The target was a DUF424 family protein from a Candidatus Woesearchaeota archaeon, or possibly one domain of it. Its binding site consisted mostly of strands, with adjoining loops and a short helical stretch. The binder was a 63-residue minibinder. All structures and binding effects here were model predictions, and experiments might show something different.

Target sequence: MRCVRSKTSCKIIYIIKIYARLLSHTMMIVKIHKCPDGRKVIAVCDPDVLGKKFEKGELQLDLTTDFYKGEEKDKDELLAEIRKGSCNVNIAGKKSVAFFVESKIIEEDNIIEVDGVPHAQAVIIMDD

Starting binder: QEIYNFNPYESVKRKSETYAEFYERQIEFFKKLLEKYKDNPRLRENLKMTIQIYEEFLKEEQQ

In silico complex, binder last:
Amino acid sequence: MRCVRSKTSCKIIYIIKIYARLLSHTMMIVKIHKCPDGRKVIAVCDPDVLGKKFEKGELQLDLTTDFYKGEEKDKDELLAEIRKGSCNVNIAGKKSVAFFVESKIIEEDNIIEVDGVPHAQAVIIMDD
Amino acid sequence: QEIYNFNPYESVKRKSETYAEFYERQIEFFKKLLEKYKDNPRLRENLKMTIQIYEEFLKEEQQ
Repeated sequence: MRCVRSKTSCKIIYIIKIYARLLSHTMMIVKIHKCPDGRKVIAVCDPDVLGKKFEKGELQLDLTTDFYKGEEKDKDELLAEIRKGSCNVNIAGKKSVAFFVESKIIEEDNIIEVDGVPHAQAVIIMDD
Repeated sequence: QEIYNFNPYESVKRKSETYAEFYERQIEFFKKLLEKYKDNPRLRENLKMTIQIYEEFLKEEQQ
């Protein structure tokens, strides 16, 4: 993979690729936010970033809020939630972002870094 | 399945924003995406629901 000129730094892309190779036992913190009609936003983060706030310049990635305060799930449990229906995913942390890049849900060019912590989001539309 | 990545600078909060202002900006961002994707009814359905979720967050913040 050639690092073309993009908003995502070559350094964070390299780290994500390393973690993608090491994903076999990754646990993630998963919070499901449902609206009344059953559609959902799934917040996913690494256990070691939960409860922390990261800032760089004007940007703030705040993992202290209830938005990310969910339950541990492995990759199979998380994929099962995603496959239940169309959803938004909102992801923070090296391991969690790496999982979604490996799963081809997050494109490398659509990752922002705040104080060394990668963040991305996507919408997944499931087939009937 | 279809997968849409959106500009991550839009999804990150600014230090100068309150949470109400951040949620309002998310709502406006997804409304602009509705205008962009007029020809994709399944994505549009999800975008409308995403707006509803952020509207609920905003309502909670204002209470």

The binder's N-terminal strand paired with target Val123 and Ile125, and the following loop ran past target Ile112 to Glu58, Leu59 and Gln60. Its second helix lay across a surface stretching from target Ile125 to Phe67. Every substitution was made in the binder, on the best design so far, called the working design.

## Mutant 1

The substitutions were p.Lys13His and p.Arg14Tyr in the loop and p.Leu43Met in helix 2. Lys13 had hydrogen-bonded to target Gln60, Arg14 had touched Leu59, and Leu43 had covered Val123 and Ile125. The predicted result was a regression from the working design. All those contacts survived, and Tyr14 also reached target Glu58, so the contacts did not explain the decline.

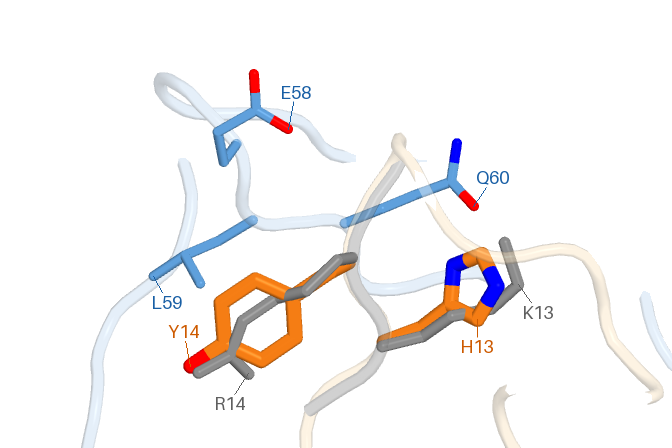
p.Lys13His and p.Arg14Tyr beside target Glu58, Leu59 and Gln60, with old side chains gray, new ones orange and target residues blue. In every panel, a dashed line is a polar contact in that particular model; the text counts only contacts that most of the models share.

## Mutant 2

p.Tyr4Leu, p.Asn5Trp and p.Phe6Tyr altered the strand and the start of the loop. Tyr4 had rested on target Ile125 and Phe6 on Val123, while Asn5 had hydrogen-bonded to the backbones of Ile105 and Glu107. Compared with the working design, this binder showed a large loss of predicted affinity. Trp5 kept only the bond to Ile105, Tyr6 bonded to target Gln121, and binder Ser11 lost its bond to His119. The added bulk may have displaced the loop.

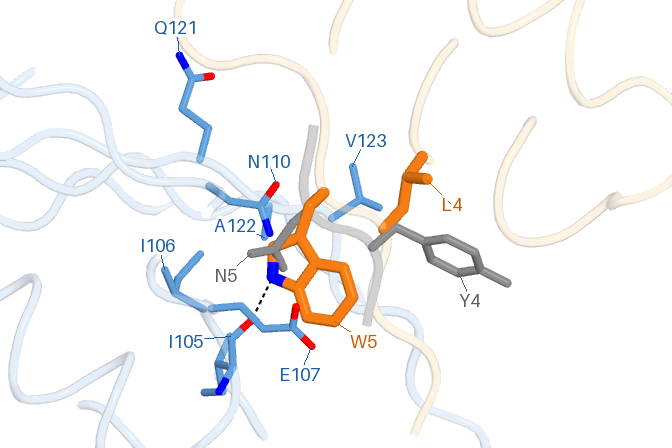
p.Asn5Trp and p.Tyr4Leu near target Ile105, Glu107 and Val123.

## Mutant 3

p.Asn5Asp and p.Arg14Lys replaced the amide bonded to the target backbone and the arginine lying on target Leu59. This variant was predicted to bind far less strongly than the working design. Asp5 lost the bond to target Ile105 and brought a negative charge close to Glu107, while Lys14 only grazed Glu58. Repulsion and the loss of an amide donor were plausible causes, though position 14 may have contributed.

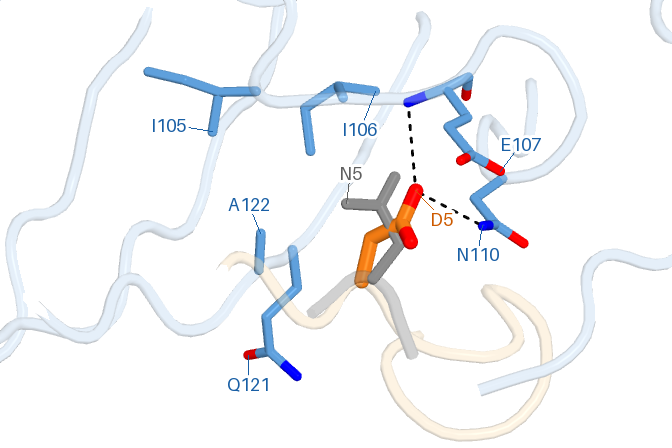
p.Asn5Asp near target Ile105, Glu107 and Asn110.

## Mutant 4

p.Tyr4Leu removed the ring on target Ile125, and p.Glu45Pro replaced a helix 2 residue salt-bridged to target Arg39. Computed affinity held roughly steady, and the working design was kept. Leu4 preserved the strand pairing with Val123, and Pro45 reached Arg39 through a backbone hydrogen bond. Neither the ring nor the salt bridge seemed essential.

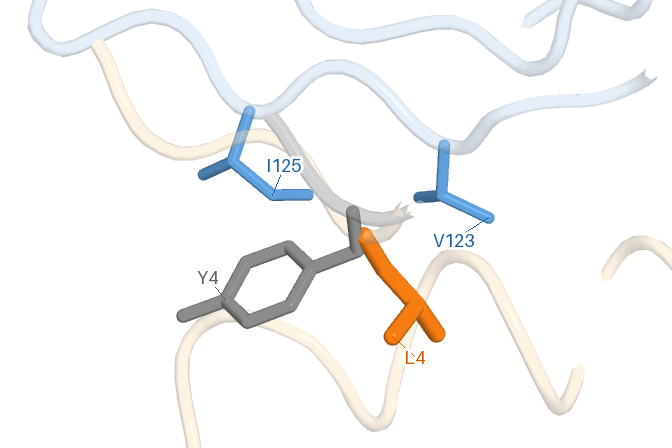
p.Tyr4Leu beside target Val123 and Ile125.

## Mutant 5

p.Leu43Pro and p.Phe57Val both fell in helix 2, where Leu43 had covered target Val123 and Ile125, and Phe57 had met His33 and Phe67. When they were modeled, the complex was destabilized. Pro43 retained only Ile125, and Val57 only Phe67. Both smaller residues covered less surface, and proline may also have strained the helix.

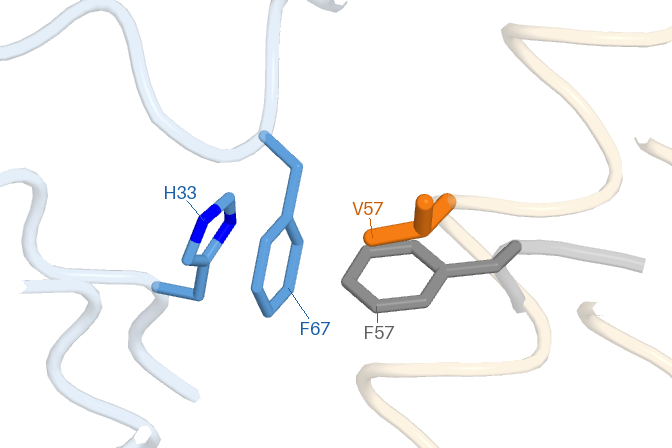
p.Phe57Val beside target His33 and Phe67.

## Mutant 6

p.Arg14Trp replaced the side chain on target Leu59, and p.Tyr19Val replaced a helix 1 residue that hydrogen-bonded to target Asp62 and touched Thr65. The prediction was a step back from the working design. Trp14 lay against target Glu58 instead, and Val19 made no lasting contact. Valine lacked tyrosine's reach and hydroxyl, but either substitution could have been responsible.

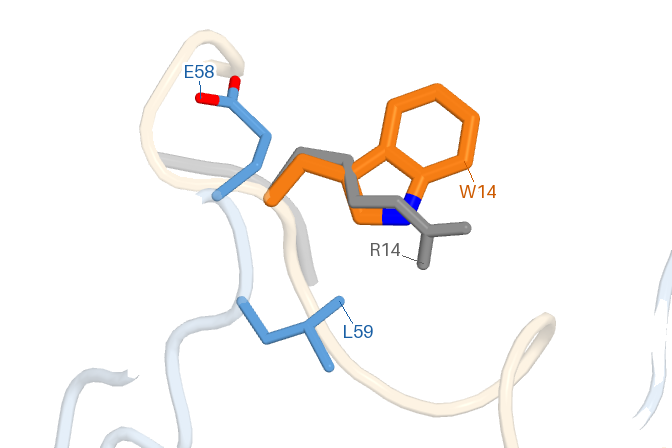
p.Arg14Trp beside target Glu58 and Leu59.

## Mutant 7

p.Tyr9Glu and p.Lys13Met changed the loop, where Tyr9 had touched target Lys7, Leu59 and Ile112, and Lys13 had bonded to Gln60. Relative to the working design, the binder lost predicted affinity. Glu9 kept only Ile112, and Met13 kept only the backbone pairing with Gln60. A carboxylate was probably a poor replacement for a ring among hydrophobic residues, and methionine could not supply lysine's side-chain bond.

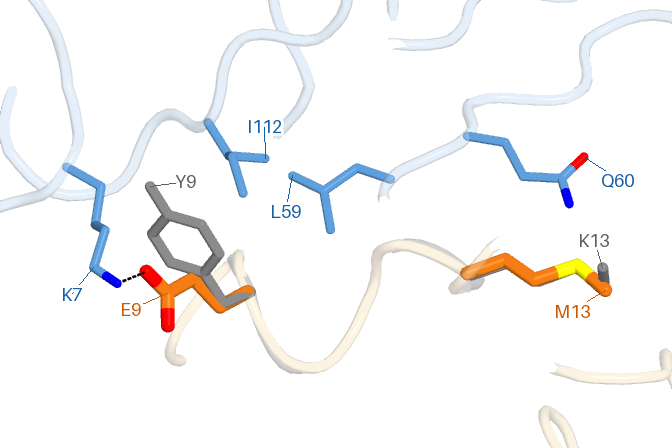
p.Lys13Met and p.Tyr9Glu near target Lys7, Leu59, Gln60 and Ile112.

## Mutant 8

p.Asn46Val replaced a helix 2 residue that hydrogen-bonded to target Asn88 and touched Val123 and Ile125. The variant appeared in the model to bind more strongly, and it became the working design. Val46 gave up the bond, kept both hydrophobic neighbors and added target Ser86 and Cys87. Binder Phe6 also gained backbone pairing with Gln121. This largely nonpolar patch probably suited valine better than an amide, which is costly to strip of water.

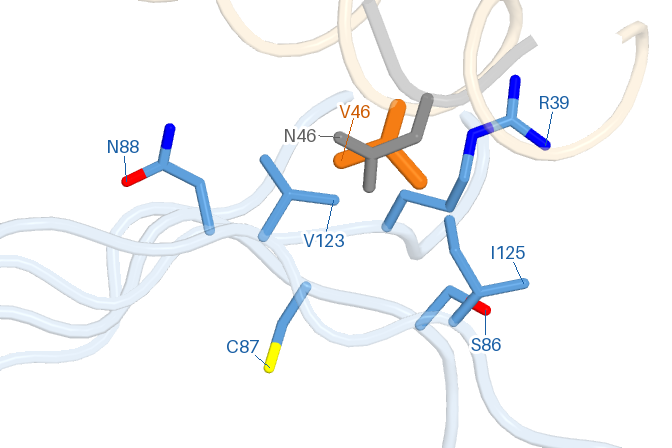
p.Asn46Val among target Ser86, Cys87, Asn88, Val123 and Ile125.

## Mutant 9

p.Pro8Leu replaced the loop proline seated against target Asn110, Ile111 and Ile112. Predicted affinity fell sharply. Leu8 only brushed Ile112, while binder Phe6 lost its pairing with target Gln121, and Ser11 and Val12 let go of His119. Proline's compact, rigid ring had probably both fitted the surface and held the loop in shape.

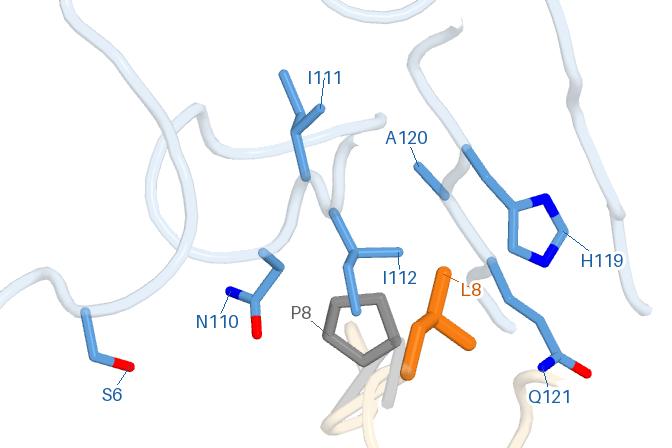
p.Pro8Leu near target Asn110, Ile111, Ile112 and His119.

## Mutant 10

p.Lys13Met and p.Leu43Asn replaced the lysine bonded to target Gln60 and the leucine over Val123 and Ile125. The modeled complex was strongly destabilized. Met13 kept the backbone pairing without the side-chain bond, and Asn43 had no persistent target contact. A short polar residue likely left the hydrophobic patch poorly covered, although its effect was not isolated.

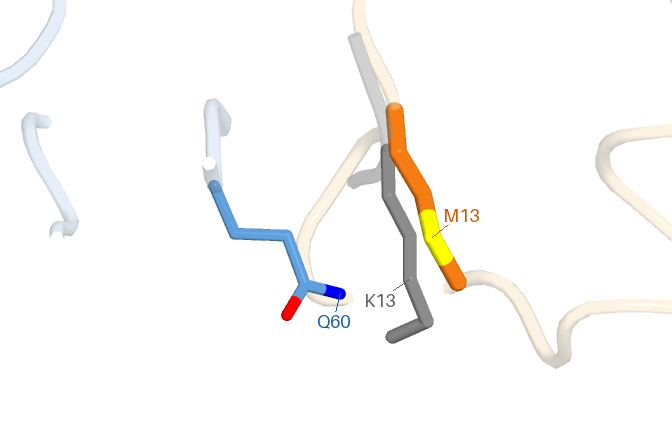
p.Lys13Met beside target Gln60.

## Mutant 11

This mutant combined p.Asn5Gly, p.Phe6Asn and p.Phe29Leu. Asn5 had bonded to the backbones of target Ile105 and Glu107, Phe6 had covered Val123, and Phe29 in helix 1 had made no regular target contact. The computed outcome was a large regression. Gly5 lost both bonds, and Asn6 left Val123 while bonding to target Asn110 and Gln121. Those polar contacts apparently could not replace the lost anchors, though Leu29 might also have disturbed the binder's fold.

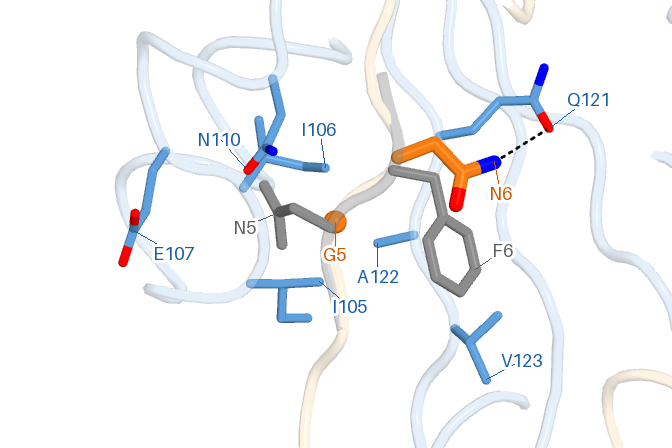
p.Asn5Gly and p.Phe6Asn near target Ile105, Glu107, Gln121 and Val123.

## Mutant 12

p.Met49Gln replaced a helix 2 residue lying against target Cys35 and Arg39. The binder showed essentially no change in predicted affinity, and the working design stayed. Gln49 kept both contacts and added a hydrogen bond to target Asp37. The position seemed to accept a long side chain, whether polar or nonpolar.

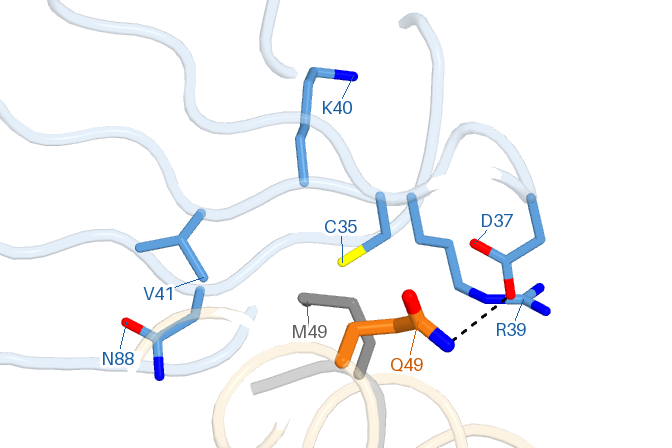
p.Met49Gln beside target Cys35, Asp37 and Arg39.

## Mutant 13

p.Phe30Glu replaced a helix 1 residue that skimmed target Asn88 and Gln121. It came with p.Arg42Ile in helix 2, where Arg42 had touched target Ile125, bonded to the Met126 backbone and formed a salt bridge with Asp127. This variant was predicted to bind less strongly than the working design. Glu30 made no lasting contact, and Ile42 retained only Ile125. The lost polar interactions or the new charge at position 30 could have been the cause.

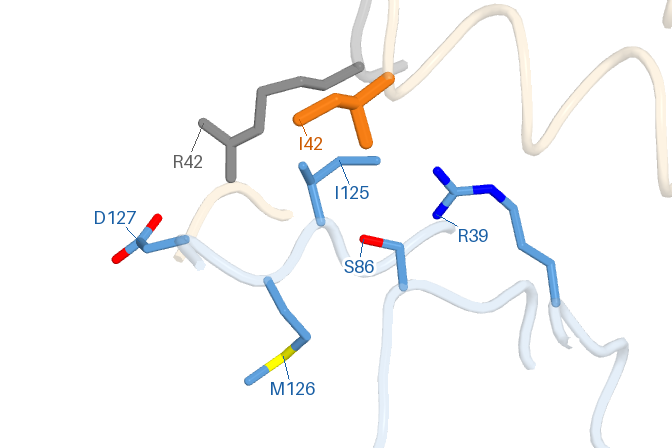
p.Arg42Ile beside target Ile125, Met126 and Asp127.

## Mutant 14

p.Val46Pro replaced the valine nestled among target Ser86, Cys87, Val123 and Ile125. Computed affinity dropped steeply. Pro46 touched only Val123, and binder Leu43 lost its own contact with that residue. Lacking a backbone NH, proline probably distorted the helix as well as filling the site poorly.

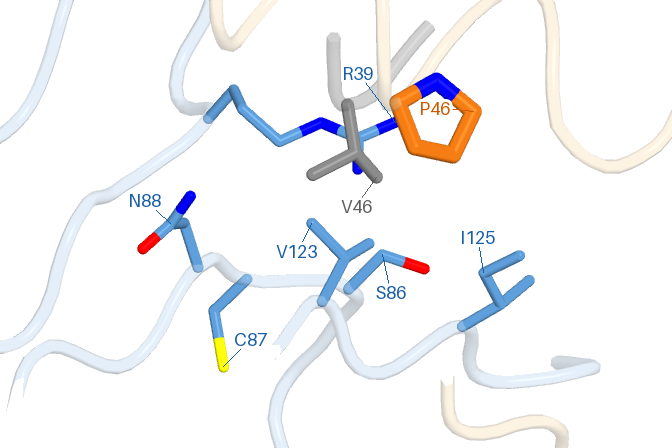
p.Val46Pro near target Ser86, Cys87, Val123 and Ile125.

## Mutant 15

The substitutions were p.Glu2Arg, p.Phe6Leu and p.Leu43Met. Glu2 had paired with target Ile125, Phe6 had paired with Gln121 and covered Val123, and Leu43 had touched Val123 and Ile125. The modeled complex was stabilized, and all three were carried forward. The backbone pairings and the coverage by position 43 persisted. Leu6 also leaned on target Gln121, binder Asn7 and Ser11 gained bonds to it, and Pro8 reached His119. The smaller leucine may have let the loop settle closer, but no substitution could be credited alone.

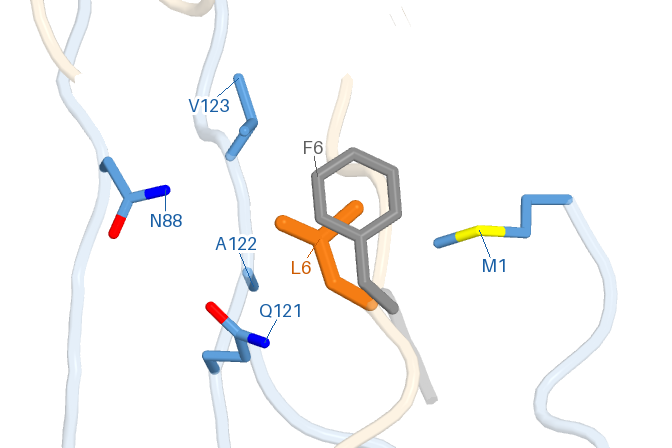
p.Phe6Leu beside target Gln121, Ala122 and Val123.

## Mutant 16

p.Leu6Phe and p.Val46Asn restored two starting residues. Leu6 had touched target Gln121 and Val123, and Val46 had touched Ser86, Cys87, Asn88 and Val123. The prediction was a large regression from the working design. Phe6 kept leucine's contacts, but binder Asn7 lost its bond to Gln121. Asn46 regained the bond to Asn88 while leaving Ser86 and Cys87. This agreed with the preference for valine in mutant 8, although Phe6 may have added to the loss.

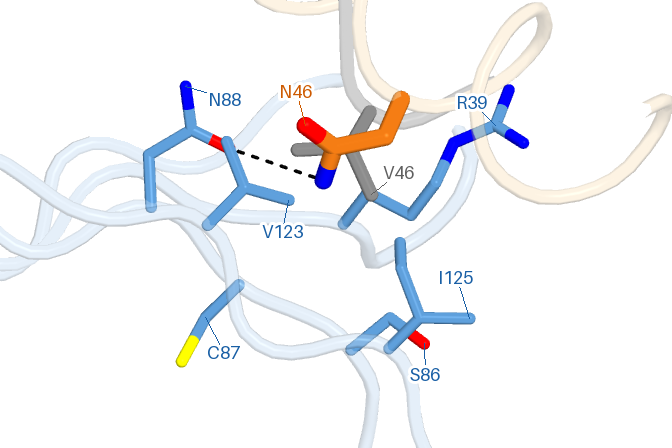
p.Val46Asn among target Ser86, Cys87, Asn88 and Val123.

## Mutant 17

p.Arg42Gln replaced the arginine that touched target Ile125, bonded to the Met126 backbone and now formed salt bridges with Asp127 and Asp128. Predicted affinity was about level with the working design, which was retained. Gln42 lost both salt bridges but kept the other contacts. The charge therefore seemed dispensable, whereas the backbone bond, missing with Ile42, may have mattered.

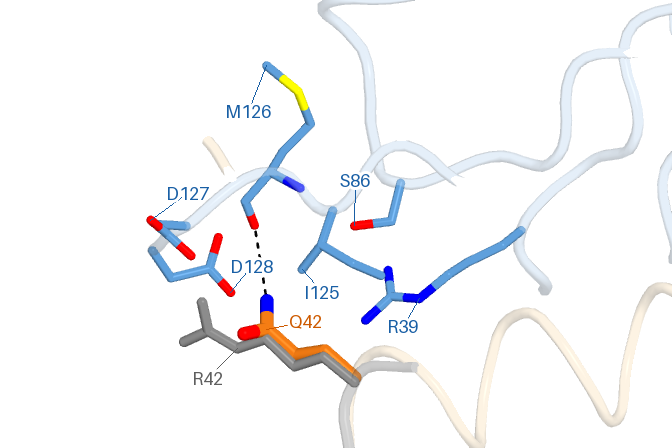
p.Arg42Gln beside target Ile125, Met126, Asp127 and Asp128.

## Mutant 18

p.Phe30Gln replaced the ring skimming target Asn88 and Gln121, and p.Ile53Val shortened a helix 2 residue lying on target His33, Cys35 and Val41. The variant was predicted to bind more strongly and became the working design. Gln30 had no stable target contact, and Val53 kept only His33 and Val41. The contacts offered no clear explanation for the gain.

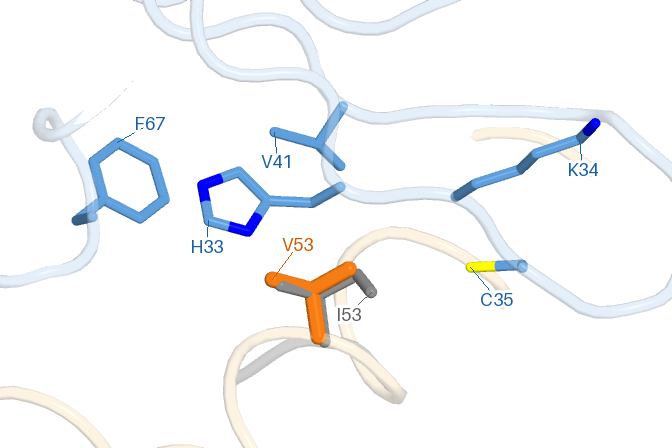
p.Ile53Val beside target His33, Cys35 and Val41.

## The final design

Mutant 18 was the best overall, with a confidently modeled interface and far better predicted binding than the start. It carried p.Glu2Arg, p.Phe6Leu, p.Phe30Gln, p.Leu43Met, p.Asn46Val and p.Ile53Val.

Final binder: QRIYNLNPYESVKRKSETYAEFYERQIEFQKKLLEKYKDNPRMREVLKMTIQVYEEFLKEEQQ

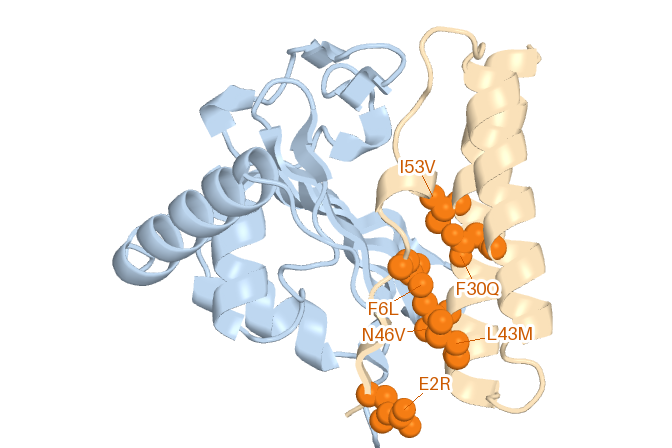
The final complex, with the target pale blue, the binder pale orange and side chains that differ from the start as orange spheres.

## What the target wanted

The predictions favored a binder whose positions 2, 4 and 6 paired through the backbone with target Ile125, Val123 and Gln121, with the loop pairing again at Gln60 and Glu58. Single substitutions gave the clearest support to rigid Pro8 against target Asn110 to Ile112, and to small, hydrophobic Val46 between target Cys87 and Val123.

Combined substitutions suggested keeping a neutral amide at binder position 5 for the target backbone, and nonpolar residues at 6 and 43 over target Val123, with leucine and methionine in the best design. They also pointed to aromatic rings at 9, 19 and 57 and a hydrogen-bonding side chain at 13. Positions 42 and 49 tolerated glutamine, and the salt bridges at 42 and 45 appeared optional.

The models disfavored leucine at 8 and asparagine or proline at 46. Less certainly, they argued against a negative charge at 5 beside target Glu107, tryptophan or glycine there, and a short polar residue or proline at 43. Added hydrogen bonds did not reliably help, especially when they came at the expense of hydrophobic packing.